Researcher: The target is a DUF4398 domain-containing protein: MKQMLMWMAASLTVFLVGLGCSSTHQLATETIYDAKVQIEAAKTSDAQNLAPQELADAEQMLGRSEEMLNEGKETEAYRLGMRAQLKARIAAALAVANQLEAKASSTEEELELKLKAAAAAHRDLEQAEQELEELQSTPEE

The starting minibinder is: EEEEEEEALEAIEELMDTAAAIIAPFLKREPSGEGGDPEDLRKMRRIIKFFAQQAQELLDEEEEEEEEEEEE

The predicted pose of the binder on its target:
């Protein structure tokens, strides 16, 4: 009967209003999830080695956020989760910065080796050309 | 009070999003096989570090304001 559909629609409407009452909990939960994602991203950038203090700070803040959520302190959980998320993004940024420096140093070493090899080859060529010139300019006397 | 902290944290988040949007195209242009010019890599390093330090300073400043409000 169509009465069942009306009851289901009314229940859905009440359910959506009830979600409004728990929206702070959902916001905090989503922020904690985002912080976890950002901490994993920082680890992917090797922040354990390249920004360990900042990563540890982010993990500590996440733990505090989860404790607040479990205690029903949803607004505080949201704020701590935001701080954790931002600290994780800072850790990842610092890790990337350190990777760029390591890459720059490695590239400089490679370039230096190539330039030394090219200079040596150029000197060998100059020597061969000079020897050839001496043979060609040998007087008939 | 809570609204001020949330607004500050959201502003810091916008700063980090804006920084990421500026940095991402630069990283995509970098040749993968050669690793890029060392001077360009160090310029990007300085830019990334500047934004990370700015975000950290703002975050620390917000934390200090929270401590003042908790005084008796």
């Amino acid at each position: 009967m169509k009465q069942m559909l009306m009851w289901m629609a009314a229940s859905l409407t009440v359910f959506l209003v009830g979600l409004g009452c728990s929206s702070t909990h959902q916001l905090a939960t989503e922020t904690i999830y985002d912080a976890k994602v950002q901490i994993e991203a920082a680890k992917t950038s090797d922040a354990q080695n390249l920004a360990p203090q900042e990563l540890a700070d982010a993990e500590q803040m996440l733990g505090r956020s989860e404790e607040m959520l479990n205690e029903g302190k949803e607004t505080e959980a949201y704020r701590l989760g935001m701080r954790a998320q931002l600290k994780a993004r800072i850790a990842a940024a610092l890790a990337v910065a350190n990777q760029l420096e390591a890459k720059a140093s490695s590239t400089e070493e490679e370039l230096e080796l190539k330039l030394k090899a090219a200079a040596a080859a150029h000197r060998d060529l100059e020597q061969a050309e000079q020897e050839l010139e001496e043979l060609q300019s040998t007087p008939e006397e | 009070e809570e609204e001020e902290e949330e607004e500050a944290l959201e502003a810091i988040e916008e700063l980090m999003d804006t920084a990421a949007a500026i940095i991402a195209p630069f990283l995509k242009r970098e040749p993968s096989g050669e690793g890029g010019d060392p001077e360009d890599l160090r310029k990007m390093r300085r830019i990334i570090k500047f934004f990370a330090q700015q975000a950290q300073e703002l975050l620390d400043e917000e934390e200090e304001e929270e401590e003042e409000e908790e005084e008796e």

Modeller: Every structure and binding outcome here comes from computation rather than measurement.

Researcher: What does E30->I do? That glutamate, in the binder's first helix, has no consistent target partner.

Modeller: Predicted binding is stronger, so this mutant becomes the working design. I30 rests against target L100 and K103. A hydrophobic side chain probably suits the leucine and the lysine's carbon stem better than a carboxylate does.

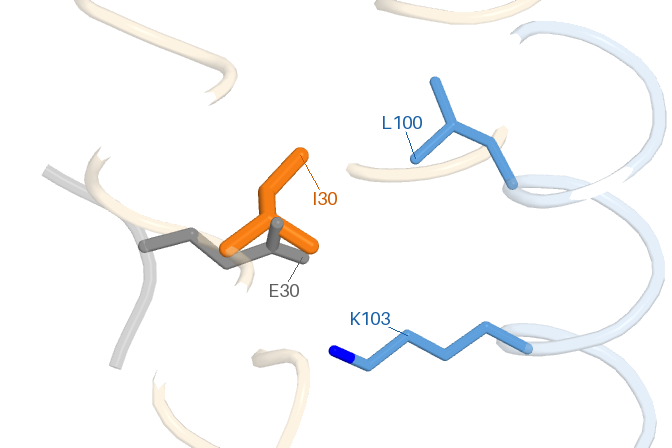
E30->I beside target L100 and K103, with the old side chain gray, the new one orange and target residues blue. These views use one predicted model apiece and draw its polar contacts as dashes; the text goes by what most predictions agree on, which may be fewer bonds.

Researcher: And M44->I with R45->W, in the second helix? Both original residues touch target L100, and R45 also meets A97 and E101.

Modeller: The pair underperforms in silico. I44 keeps L100, but W45 touches only A97 and E101, and binder R42 stops packing against E101. The bulky ring may crowd its neighbour, though either substitution could be responsible.

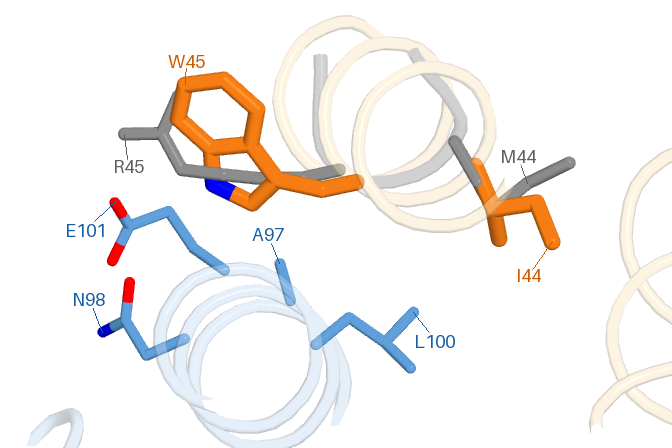
M44->I and R45->W with target A97, N98, L100 and E101.

Researcher: What about E10->W with E66->D? E10 hydrogen-bonds to target Y78, while E66 forms salt bridges with target R79 and R83.

Modeller: Computed binding holds about level, and neither is kept. W10 also hydrogen-bonds to Y78, and the shorter D66 still reaches R83, which may preserve enough of the original arrangement.

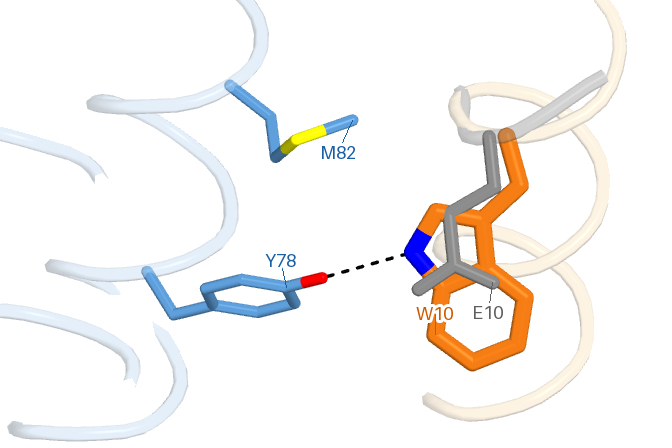
E10->W with target Y78 and M82.

Researcher: A52, in the second helix, sits against target L94. How does A52->D fare?

Modeller: Predicted binding is far weaker. D52 finds no stable partner, the binder shifts, and contacts with target R79, R83 and I90 are lost elsewhere. Pressing a charge against leucine likely costs hydration with nothing in return.

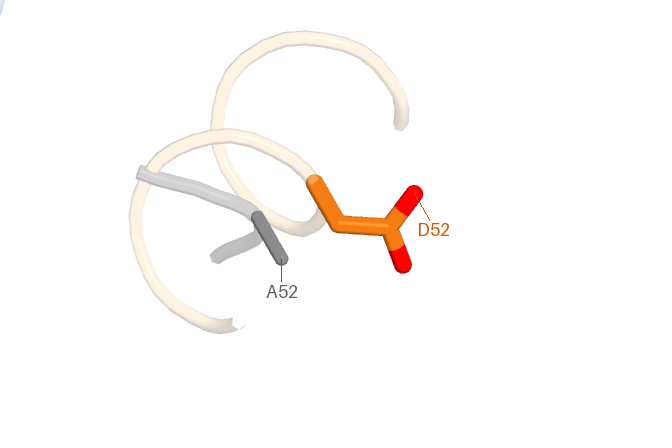
A52->D, with the old binder overlaid on the new pose and no target residue near enough to draw.

Researcher: What happens with E66->V, at the glutamate paired with target R79 and R83?

Modeller: The predicted effect is neutral, and E66 stays. Valine only grazes R83 and cannot form salt bridges, so those ion pairs seem dispensable, perhaps because water competes for them.

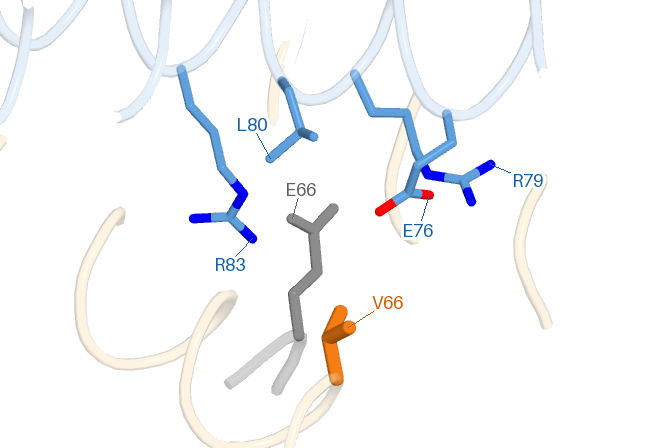
E66->V with target E76, R79, L80 and R83.

Researcher: And R45->A, where the arginine lies along target A97, L100 and E101?

Modeller: It performs about as well in silico, and is not adopted. Alanine retains A97 and E101, while binder K49 now touches A97 and hydrogen-bonds to target N98, possibly compensating. The long side chain appears unnecessary.

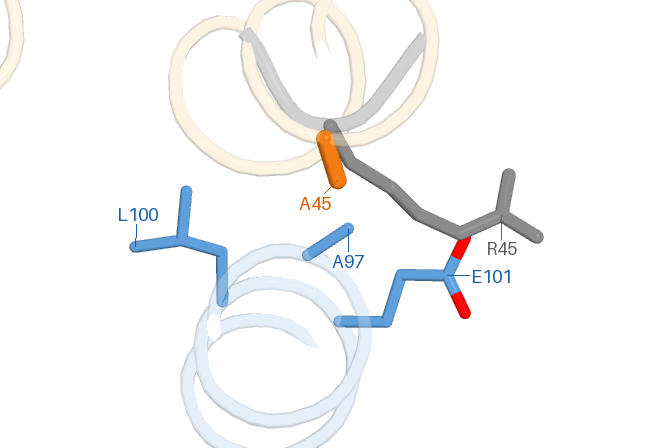
R45->A with target A97, L100 and E101.

Researcher: Take R42->L with R45->P. Besides R45's contacts, R42 touches target A104, bridges to E101 and E108, and hydrogen-bonds to S105.

Modeller: Computed binding goes down sharply. L42 keeps only A104, and binder P38 comes away from target A104, T107 and E108, although P45 retains the arginine's partners. Losing R42's polar network and putting proline within a helix are both plausible causes.

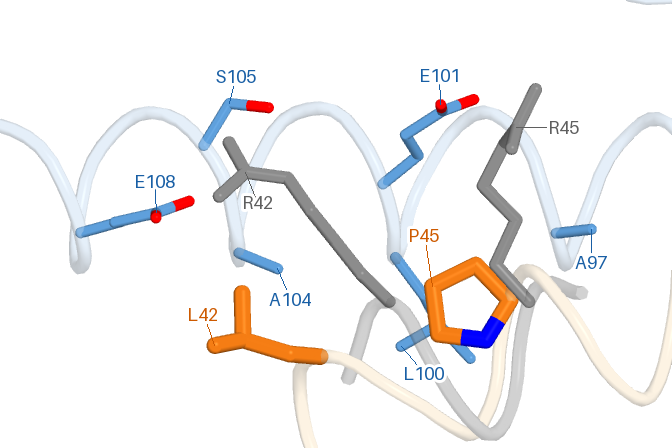
R42->L and R45->P with target A97, L100, E101, A104, S105 and E108.

Researcher: How about D17->L with A55->E? D17 makes a salt bridge to target R89, and A55 touches target I90.

Modeller: The predicted effect is strongly negative, with no reliable bound arrangement from which to read contacts. Removing an ion pair could hurt, as could placing a charge beside isoleucine; this mutant cannot separate them.

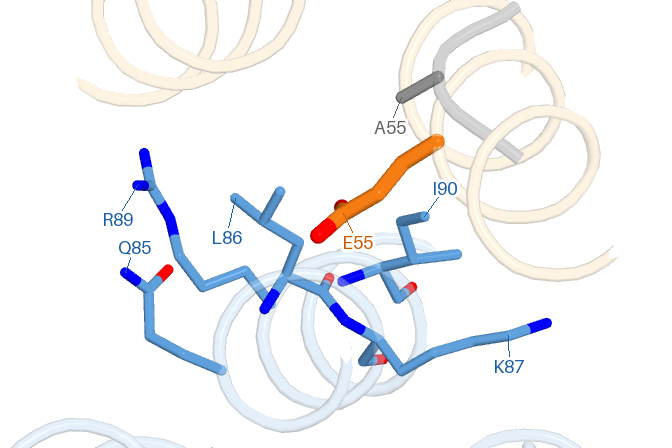
A55->E overlaid on the earlier design's pose, with target Q85, L86, K87, R89 and I90.

Researcher: Q56 also leans on target I90. What does Q56->S give?

Modeller: Predicted binding is essentially unchanged, so glutamine remains. Serine still touches I90, suggesting that this contact needs neither the length nor the amide.

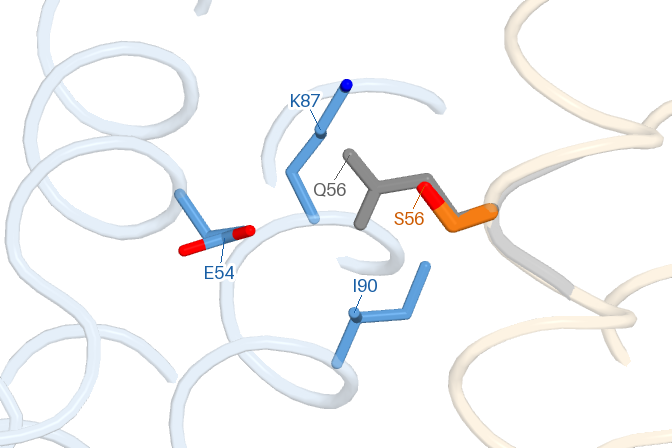
Q56->S with target E54, K87 and I90.

Researcher: And E13->N with R42->F? E13 touches target M82 and L86 and hydrogen-bonds to Q85; R42 has its network with target E101, S105 and E108.

Modeller: Together they are predicted to impair binding. N13 loses M82 but adds hydrogen bonds to target R89. F42 lies on E101 and A104 without the salt bridges or hydrogen bond. Both mutants lacking R42 fare worse, which suggests it matters, though neither isolates it.

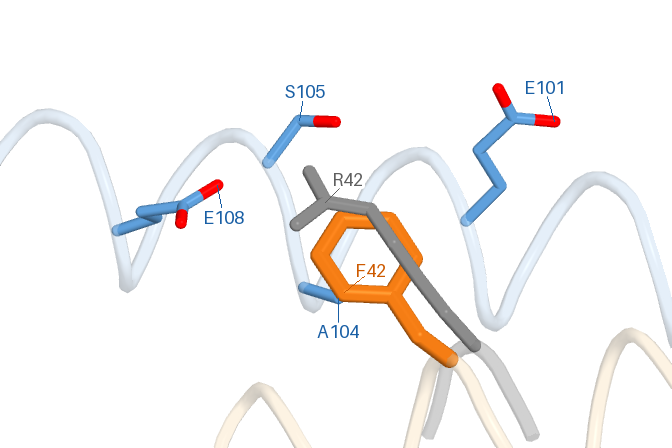
R42->F with target E101, A104, S105 and E108.

Researcher: In the first helix, L9 nestles among target R79, M82 and R83. What of L9->V?

Modeller: Computed binding goes down. V9 touches M82 and L86 but neither arginine, and binder E6 and E10 lose their hold on target Y78. Valine's shorter reach and poorer helix propensity may unsettle this stretch.

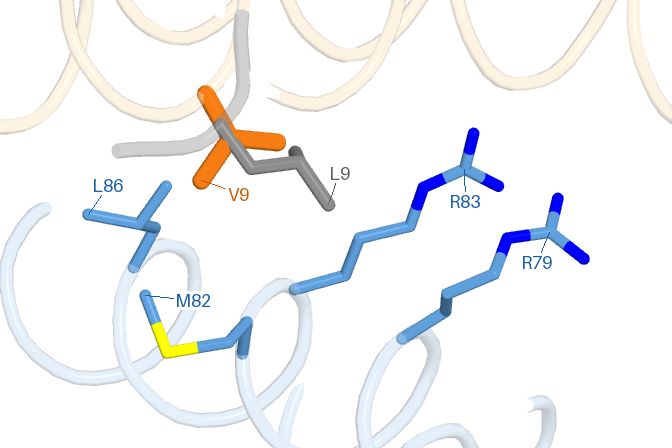
L9->V with target R79, M82, R83 and L86.

Researcher: What about A55->V with Q56->R, where both original residues contact target I90?

Modeller: The prediction hardly moves, and neither is carried forward. V55 stays on I90, while R56 trades it for a salt bridge with target E54. The gain and loss may cancel.

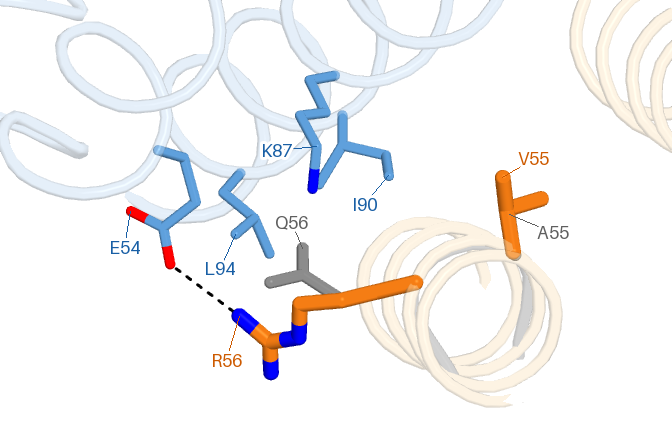
A55->V and Q56->R with target E54, K87, I90 and L94.

Researcher: And G36->Q with A55->F? G36, in the binder's loop, just brushes target T107, and A55 meets I90.

Modeller: Computed binding is again similar, leaving the working design as it is. Q36 reaches target K103, and F55 rests on I90, which binder M16 no longer touches. Position 55 apparently accommodates larger hydrophobic groups without clear benefit.

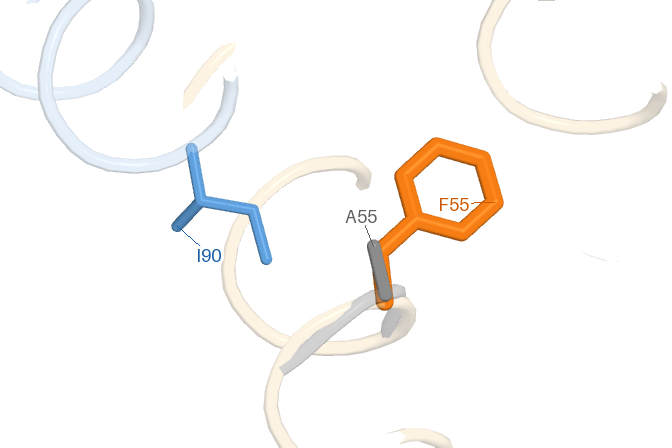
A55->F with target I90.

Researcher: P38, early in the second helix, touches target A104, T107 and E108. How does P38->A do?

Modeller: There is no appreciable predicted effect, and proline stays. Alanine keeps only A104, while binder L27 picks up target L100. The proline's wider contacts may contribute little.

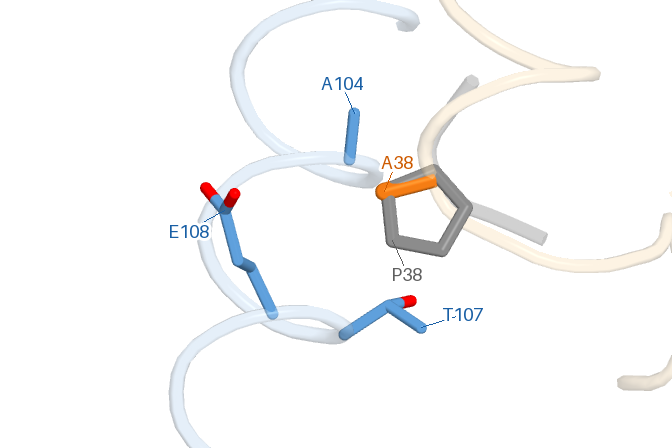
P38->A with target A104, T107 and E108.

Researcher: What about E6->K with E10->R? E6 lies against target Y78 and R79, and E10 hydrogen-bonds to Y78.

Modeller: Predicted binding stays roughly the same, so both are set aside. K6 keeps Y78, R10 only skims Y78 and M82, and binder Q56 gains a hydrogen bond to target K87. Neither negative charge seems essential.

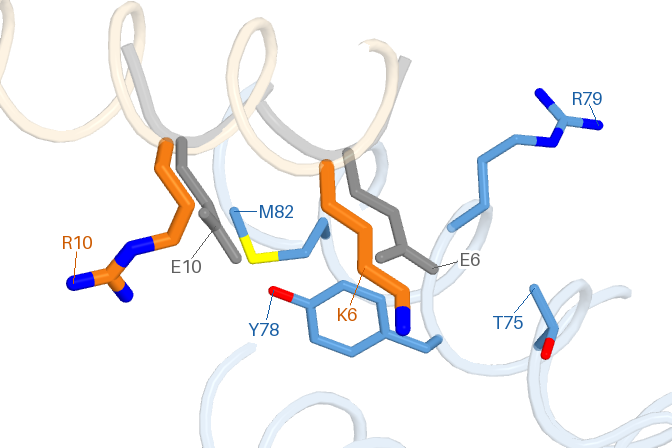
E6->K and E10->R with target T75, Y78, R79 and M82.

Researcher: And M16->L with E62->V? M16 touches target L86, R89 and I90, while E62 scarcely reaches target R83.

Modeller: This mutant outperforms the working design in silico and replaces it. L16 keeps only R89, and V62 has no consistent partner. Elsewhere, binder L9, L59 and E63 gain packing against target L86, K87 and R83 respectively, while some other contacts disappear. The helices may seat better, but the contacts do not clearly explain the gain, and neither substitution can be credited alone.

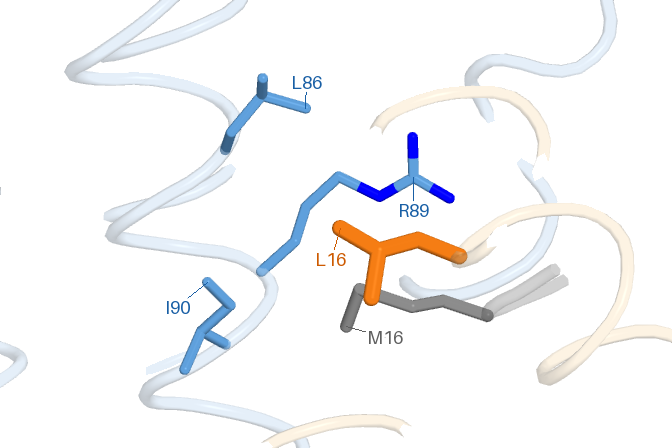
M16->L with target L86, R89 and I90.

Researcher: Which design is best overall?

Modeller: The one carrying E30->I, M16->L and E62->V. Its predicted binding is far stronger than the start's, and its interface is modelled confidently. I30 now touches target L5, while binder L27 covers target A9 and L100.

Its sequence is: EEEEEEEALEAIEELLDTAAAIIAPFLKRIPSGEGGDPEDLRKMRRIIKFFAQQAQELLDEVEEEEEEEEEE

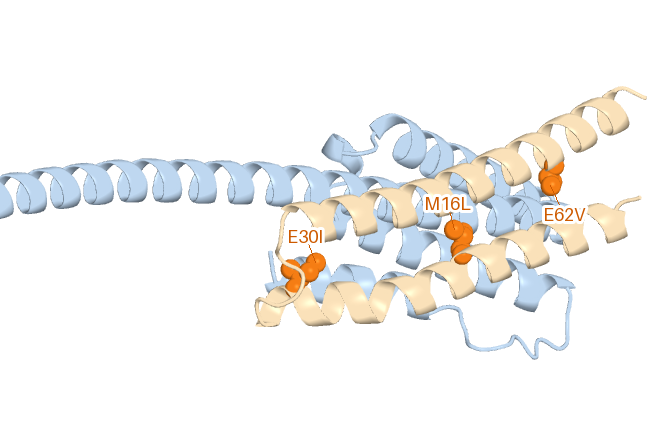
The final complex, with the target pale blue, the binder pale orange and side chains that differ from the start as orange spheres.

Researcher: What does this target want from a binder?

Modeller: The predictions favor nonpolar side chains along its helical face: leucine rather than valine at binder position 9, against target M82, R83 and L86; alanine at 52, against target L94; and isoleucine at 30, near target L5 or L100. Binder I12, L41, M44, I48 and L59 extend that packing, though their individual contributions are untested. Position 55, facing target I90, appears to accept small or large hydrophobic groups, and L16 with V62 is favored as a pair.

On evidence from paired substitutions only, the predictions also favor keeping binder R42 for target E101, S105 and E108, and D17 for target R89. Binder positions 6, 10, 38, 56 and 66 look tolerant, and 45 accepts alanine. Avoid aspartate at 52, and be wary of glutamate at 55 and of proline or tryptophan at 45.